Tuning a nanobody against a bacterial GTP-binding protein

The target is a GTP-binding protein from Gammaproteobacteria, possibly just one domain of it. The site is a mostly helical surface where polar and acidic side chains lie beside hydrophobic ones.

Target sequence: MAKIPREYLQKRECLGGLVVLMDIRHPLKDLDQQMIEWAVSADLPVMLLLTKADKLSQSARSKQVKMVREAILPFQGDIQVEAFSAQNKIGIDKLAAKLDSWFAPLFV

Starting nanobody: EVQLVESGGGVVQPGGSLRLSCVASRIVDSIGVNAWYRQTPGNQRDWLATIFSFGYRFYADSVKGRFTVSRDNAKNTVYLQMNSLRPEDTALYYCRDFQNNYWGQGTLVTVSS

A model of the two together, with the target as the first chain:
């Protein structure tokens, strides 16, 4: 079964944004970078979730979030970066708020 | 342990050119995001240029058109070609690897007549 092509997702104007998941310990792999570039070029807001944040101390977590924010600045798109762990409820409120902001026009 | 080593700095006249190199001491299996920064005494490091693994390159306005970042993945080397150098380009130049969150030690560029 072929995967849904990247071009198909880009052409769907009903998309409210893109959430990109990457391991907080190994962020910004090649495919992650390409997805971010694609989303910005398609004028989609992007939320980057640095997953498994519970595996790092608070200090290491903050360092990784800052590093990713600095790395993606050249794209200049609407990109938010947050640490995330569903197990420890890290970042859940920020994810929920972002999703609500993307879908608010659809509920009016 | 990954070490980044910058080289190619030196003294050059205004209007001159230099090519900086940044070599990783160990082979990195993942394709990286690399950047160049510079720093003058008493100031924070200023971002200059970033190159992404898929070849896209971005520049700060202060160096756009004069500096070019490039990478040779086979040699684990990132380059900064600096043309039309000005006295205000005098600084310690650093490379950065975002995949491993490492900085180099810096290479000094002095532009003076």
């Amino acid at each position: 079964m072929a995967k849904i092509p990247r071009e198909y997702l880009q052409k769907r104007e009903c998309l409210g944004g893109l959430v990109v998941l990457m391991d907080i310990r190994h962020p910004l792999k090649d495919l992650d970078q390409q997805m971010i570039e694609w989303a910005v070029s398609a004028d989609l807001p992007v939320m980057l979730l640095l997953t498994k944040a519970d595996k790092l101390s608070q200090s290491a977590r903050s360092k990784q979030v800052k590093m990713v924010r600095e790395a993606i600045l050249p794209f200049q798109g609407d990109i938010q970066v947050e640490a995330f762990s569903a197990q420890n409820k890290i970042g859940i409120d920020k994810l929920a708020a972002k999703l609500d902001s993307w879908f608010a026009p659809l509920f009016v | 342990e990954v070490q980044l080593v910058e080289s190619g700095g030196g003294v050059v006249q205004p209007g001159g050119s230099l090519r900086l190199s940044c070599v990783a001491s160990r082979i990195v299996d993942s394709i990286g995001v690399n950047a160049w920064y510079r720093q003058t005494p008493g100031n924070q490091r200023d971002w200059l240029a970033t190159i992404f693994s898929f070849g896209y390159r971005f520049y700060a306005d202060s160096v756009k058109g004069r500096f070019t970042v490039s990478r040779d993945n086979a040699k684990n080397t990132v380059y900064l070609q600096m043309n039309s150098l000005r006295p205000e380009d005098t600084a310690l130049y650093y490379c950065r690897d975002f995949q491993n969150n490492y900085w180099g030690q810096g290479t000094l560029v002095t532009v003076s007549s």

Structures and outcomes here all come from computer prediction, with nothing measured at the bench. Numbering runs sequentially along each chain, without an antibody scheme.

At the start, the nanobody's CDR2 covers the target's Asp30, Gln33, Gln34 and Glu37, along with hydrophobic Pro74 and Phe75. CDR3 meets the target's Leu28, Met67, Glu70 and Ala71. Each variant is built on and compared with the template, the best design so far. Replacements are always in the nanobody.

1. What does Tyr56→Phe + Phe98→Trp do? It scores far below the template, and no reliable complex is predicted. In the template, CDR2's Tyr56 rests against the target's Glu37, and CDR3's Phe98 against Met67, Glu70 and Ala71. Either the lost hydroxyl or the bulkier ring could be responsible.

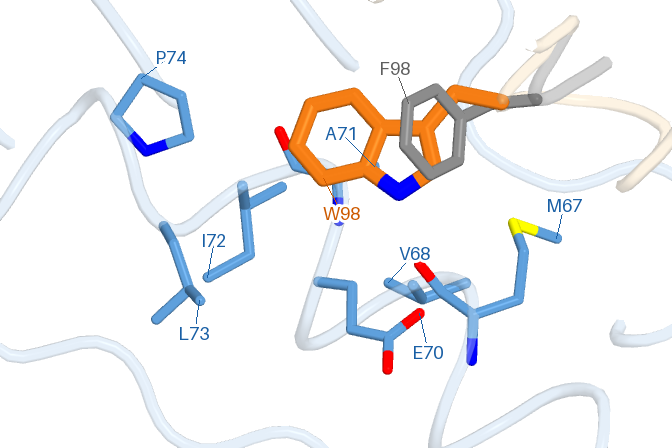
Phe98→Trp overlaid on the template's pose near the target's Met67, Glu70 and Ala71, with the old side chain gray, the new one orange and the target blue. Throughout, dashed lines are the polar contacts of just the one model drawn; a bond that most other predictions lack is treated as absent in the text.

2. How about Tyr56→Arg + Phe98→Gly? This pair lands far below the template, with no trustworthy pose. Arginine could in principle pair with the target's Glu37, but glycine leaves no side chain to cover Met67, Glu70 and Ala71.

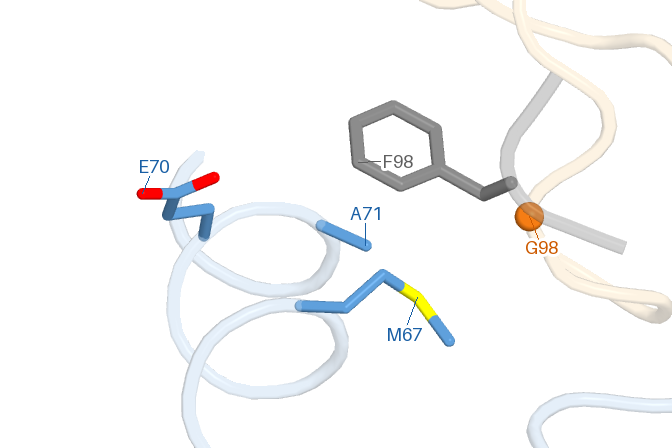
Phe98→Gly beside the target's Met67, Glu70 and Ala71.

3. How does Thr50→Pro + Phe54→Trp fare in CDR2? The score falls far below the template's, and the docking is uncertain. Thr50 touched the target's Pro74, while Phe54 lay among Gln33, Gln34, Glu37 and Phe75. Proline may distort the backbone, or tryptophan may crowd those neighbors.

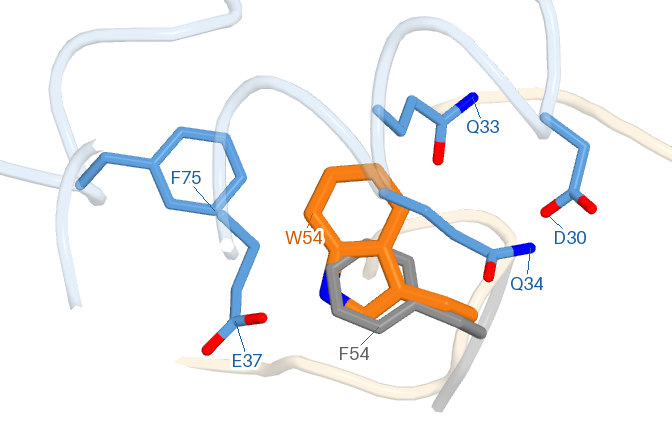
Phe54→Trp overlaid on the template's pose, with the target's Gln33, Gln34, Glu37 and Phe75.

4. What comes of Phe54→Tyr + Phe58→Tyr? This variant scores above the template and replaces it. CDR2's Tyr58 keeps the old ring's contacts with the target's Pro74 and Phe75. Tyr54 stays against Gln34 but trades Gln33, Glu37 and Phe75 for Asp30. A more polar ring may suit those polar neighbors, though neither replacement is tested alone.

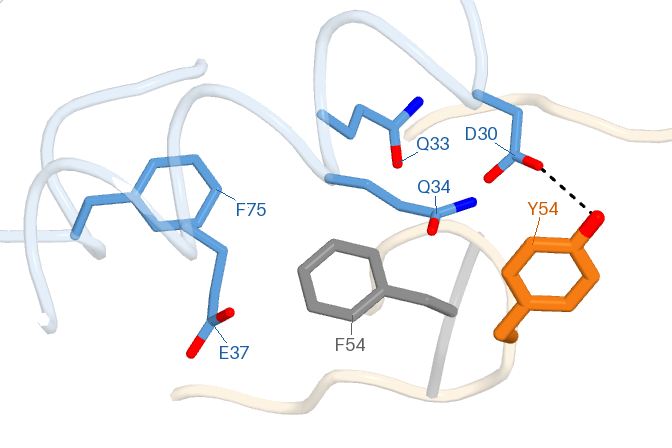
Phe54→Tyr among the target's Asp30, Gln33, Gln34, Glu37 and Phe75.

5. And Tyr54→His + Tyr58→Arg? The result is below the template. His54 leaves the target's Asp30, touches Gln33 and Gln34, and hydrogen-bonds to Glu37. Arg58 stays against Pro74, bonding to its backbone and to Gln76, but loses Phe75, which the nanobody's Tyr56 now reaches. The added hydrogen bonds apparently do not make up for the two tyrosines.

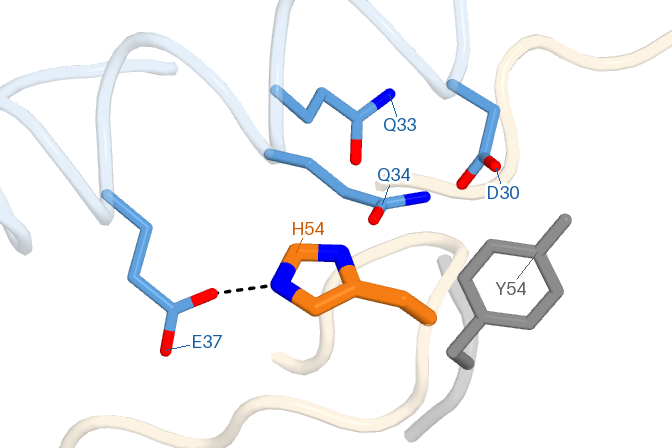
Tyr54→His with the target's Asp30, Gln33, Gln34 and Glu37.

6. Where does Tyr58→Lys + Phe98→Ile land? Far below the template, without a dependable pose. Both rings lay on largely nonpolar surface, Tyr58 on the target's Pro74 and Phe75, and Phe98 around Met67 and Ala71. A charged lysine and a shorter isoleucine probably cover these spots less well.

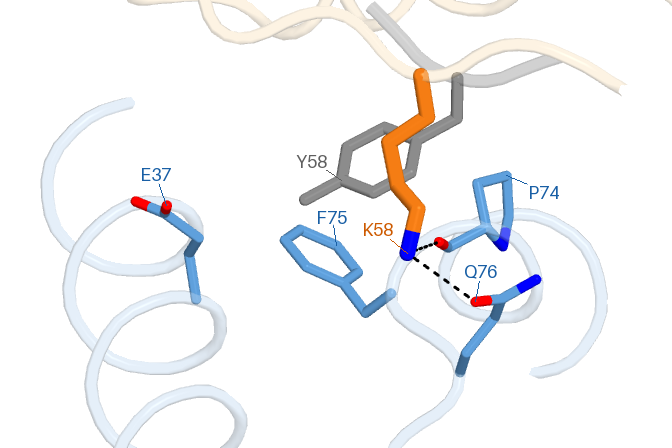
Tyr58→Lys near the target's Glu37, Pro74, Phe75 and Gln76.

7. What happens with Ile31→Val + Phe98→Leu? The variant scores far below the template and cannot be placed with confidence. CDR1's Ile31 only grazed the target's Leu28, Asp30 and Gln33, so suspicion falls more on position 98, where leucine is hydrophobic but lacks a flat ring.

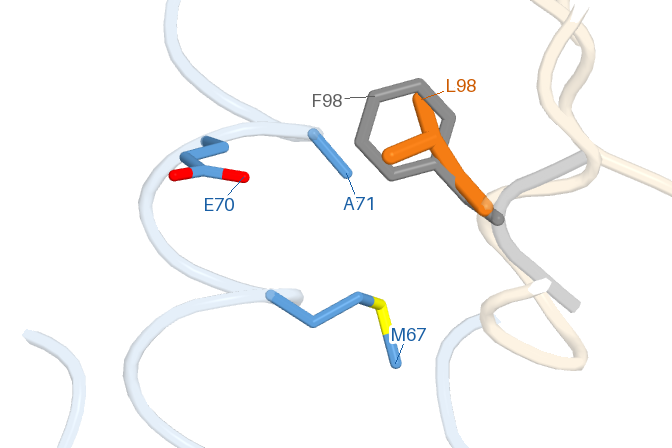
Phe98→Leu against the target's Met67, Glu70 and Ala71.

8. What is the effect of Tyr54→Asp + Tyr58→Phe? It drops far below the template, leaving no credible complex. Phe58 already sat on the target's Pro74 and Phe75 in the starting design, making Asp54 the likelier cause. It swaps a ring touching the target's Asp30 and Gln34 for a negative charge that Asp30 could repel.

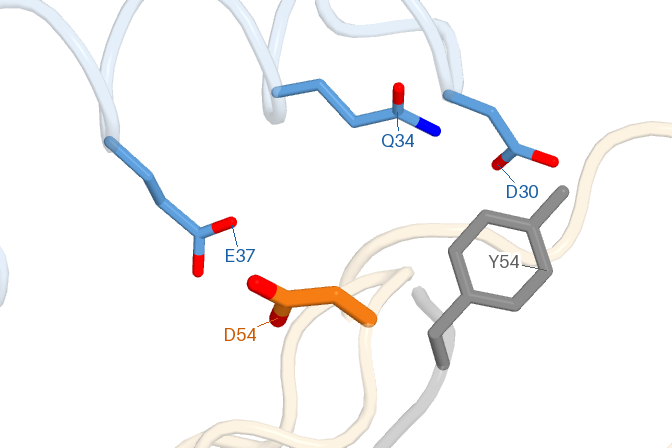
Tyr54→Asp near the target's Asp30, Gln34 and Glu37.

9. How does Ser53→Phe + Phe98→Tyr compare? Its score is far below the template's, and its pose is unresolved. CDR2's Ser53 hydrogen-bonded to the target's Asp30 and Gln33, which a phenylalanine side chain cannot do. Tyr98 also brings a hydroxyl toward Met67 and Ala71, so either change may matter.

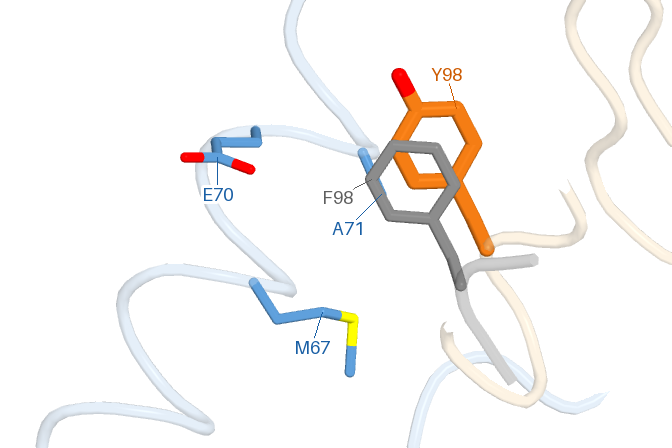
Phe98→Tyr with the target's Met67, Glu70 and Ala71.

10. What about Tyr54→Asn + Arg96→Leu? Together they score far below the template, with no convincing arrangement predicted. Leucine cannot form the salt bridge from CDR3's Arg96 to the target's Glu70, and asparagine offers Asp30 and Gln34 much less surface than tyrosine did.

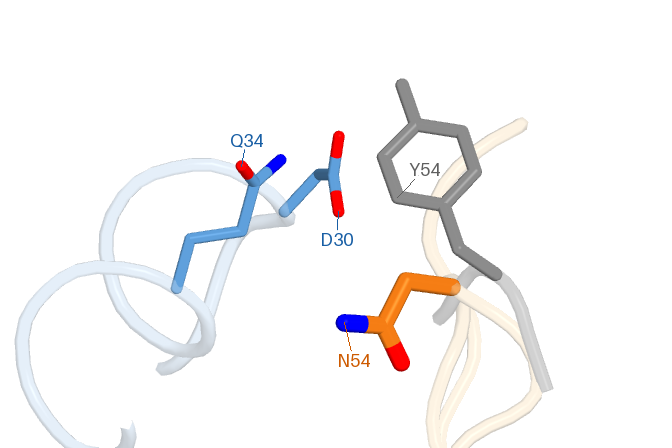
Tyr54→Asn overlaid on the template's pose beside the target's Asp30 and Gln34.

11. What follows from Val33→Ile + Ser53→Tyr? This one comes in below the template. In CDR1, valine touched only the target's Gln33, whereas isoleucine also reaches Leu28 and Ala71. Tyr53 still leans on Asp30 and keeps its backbone bond to Gln33, but serine's side-chain hydrogen bonds are gone. That loss may outweigh the extra packing.

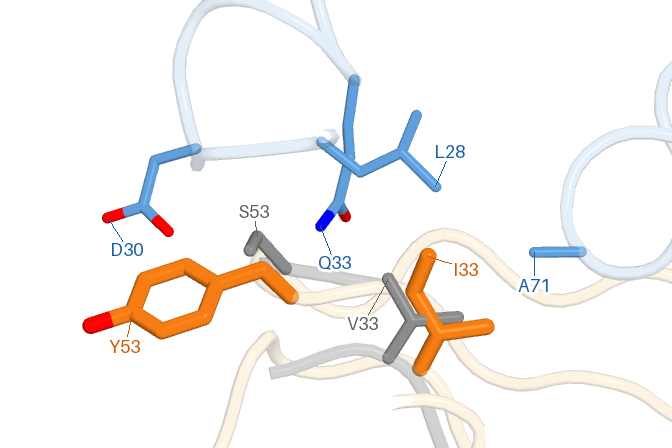
Ser53→Tyr and Val33→Ile among the target's Leu28, Asp30, Gln33 and Ala71.

12. How does Val33→Ile + Tyr58→Ile turn out? It scores above the template, and both replacements carry forward. Ile33 adds the target's Leu28 to its Gln33 contact, and Ile58 holds Pro74 and Phe75 without a ring. Nearby, Ile31 gains a backbone hydrogen bond to Gln33, Tyr56 reaches Phe75, and Tyr54 shifts its packing from Asp30 to Gln33. The nanobody's Thr50 and Asn101 let go of Pro74 and Met67, respectively. Better hydrophobic fit is a plausible reason, though the credit cannot be divided.

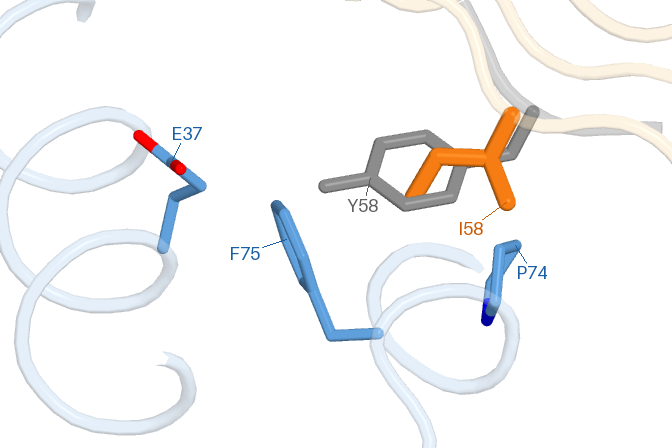
Tyr58→Ile with the target's Glu37, Pro74 and Phe75.

13. What does Ile33→Leu + Ile58→Lys give? A score far below the template's. Leu33 keeps the target's Leu28 and Gln33, but Lys58 retains only Pro74. Both it and the nanobody's Tyr56 lose Phe75, and Arg96 no longer nestles against Glu70. Uncovering Phe75 looks like the main cost.

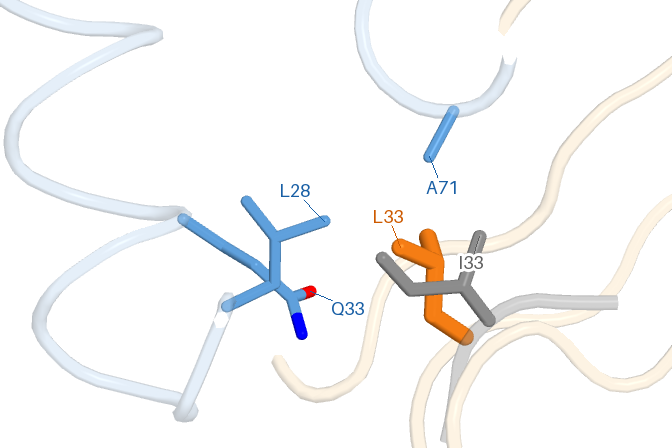
Ile33→Leu beside the target's Leu28, Gln33 and Ala71.

14. How do Phe52→Met + Tyr54→Leu perform? They sit far below the template, and the prediction settles on no firm pose. CDR2's Phe52 lay against the target's Phe75, and Tyr54 against Gln33 and Gln34. Both newcomers are hydrophobic, so ring shape may be what is missing.

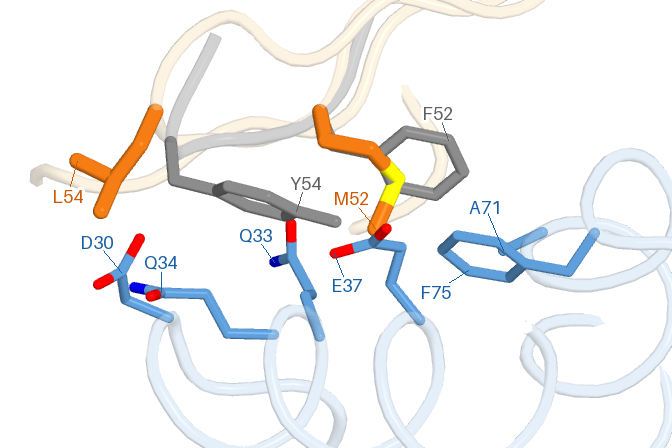
Tyr54→Leu and Phe52→Met overlaid on the template's pose near the target's Gln33, Gln34 and Phe75.

15. Where does Ile58→Lys + Phe98→Ile stand on this template? It scores far below. Lys58 again touches the target's Pro74 but misses Phe75, while Ile98 keeps Ala71 and loses Met67 and Glu70. The nanobody's Phe52 picks up Pro74, but Ile31's backbone bond and Arg96's packing against Glu70 disappear. Thinner coverage at both spots probably explains the drop.

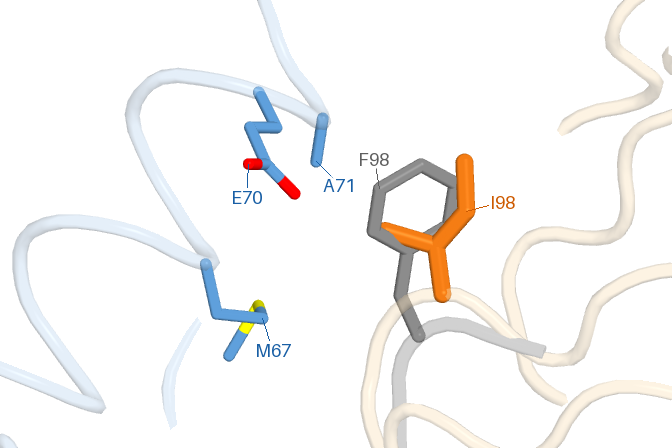
Phe98→Ile near the target's Met67, Glu70 and Ala71.

16. What results from Phe52→Gly + Phe98→Ala? The variant ends up far below the template, with its placement in doubt. Removing both rings presumably leaves gaps over the target's Phe75 and over Met67, Glu70 and Ala71.

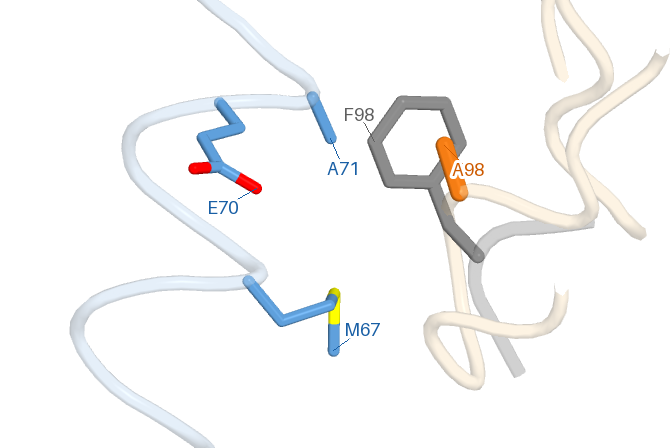
Phe98→Ala overlaid on the template's pose, with the target's Met67, Glu70 and Ala71.

17. And what of Ile33→Asn + Phe52→Leu? It scores far below the template and yields no reliable structure. Asparagine puts a polar group where isoleucine met the target's Leu28, and leucine removes the ring that met Phe75. Either could weaken the predicted binding.

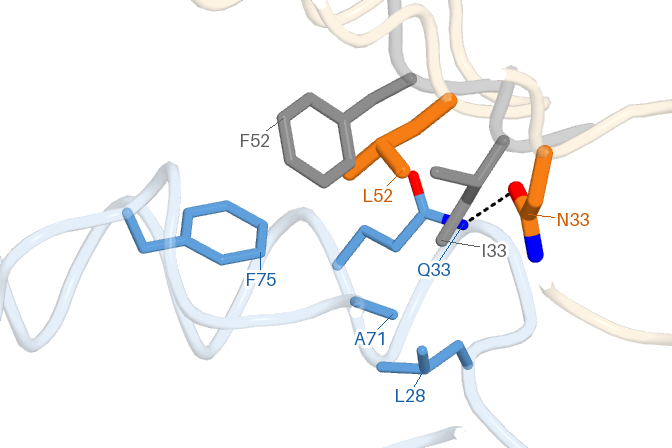
Phe52→Leu and Ile33→Asn among the target's Leu28, Gln33, Ala71 and Phe75.

The best design is variant 12, which differs from the start by Val33→Ile + Phe54→Tyr + Phe58→Ile. It scores far above the starting nanobody, with a confidently predicted interface.

Its sequence: EVQLVESGGGVVQPGGSLRLSCVASRIVDSIGINAWYRQTPGNQRDWLATIFSYGYRIYADSVKGRFTVSRDNAKNTVYLQMNSLRPEDTALYYCRDFQNNYWGQGTLVTVSS

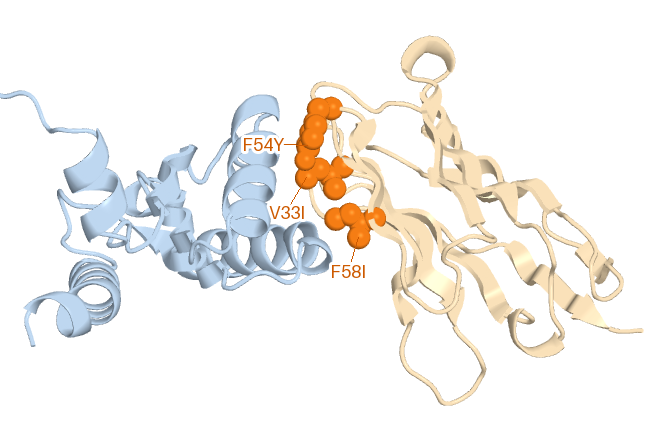
The whole final complex, with the target pale blue, the nanobody pale orange and the side chains that differ from the start as orange spheres.

So what does this target want? The predictions favor hydrophobic cover for its Pro74 and Phe75, supplied by the nanobody's framework Trp47 together with Phe52, Tyr56 and an uncharged residue at 58, where isoleucine serves without being aromatic. They favor isoleucines at 31 and 33 against the target's Leu28. For the polar stretch at Asp30, Gln33 and Gln34, they favor a small hydrogen-bonding Ser53 and the ring of Tyr54. In CDR3, they favor Arg96 paired with the target's Glu70, and Phe98 across Met67, Glu70 and Ala71.

The predictions argue against a positive charge at 58, a negative charge at 54, bulk at 53, and giving up phenylalanine at 52 or 98. Every variant that changes Phe98 scores far below its template, whether the new side chain is larger or smaller. Because all replacements come in pairs, these preferences are inferred from patterns across variants.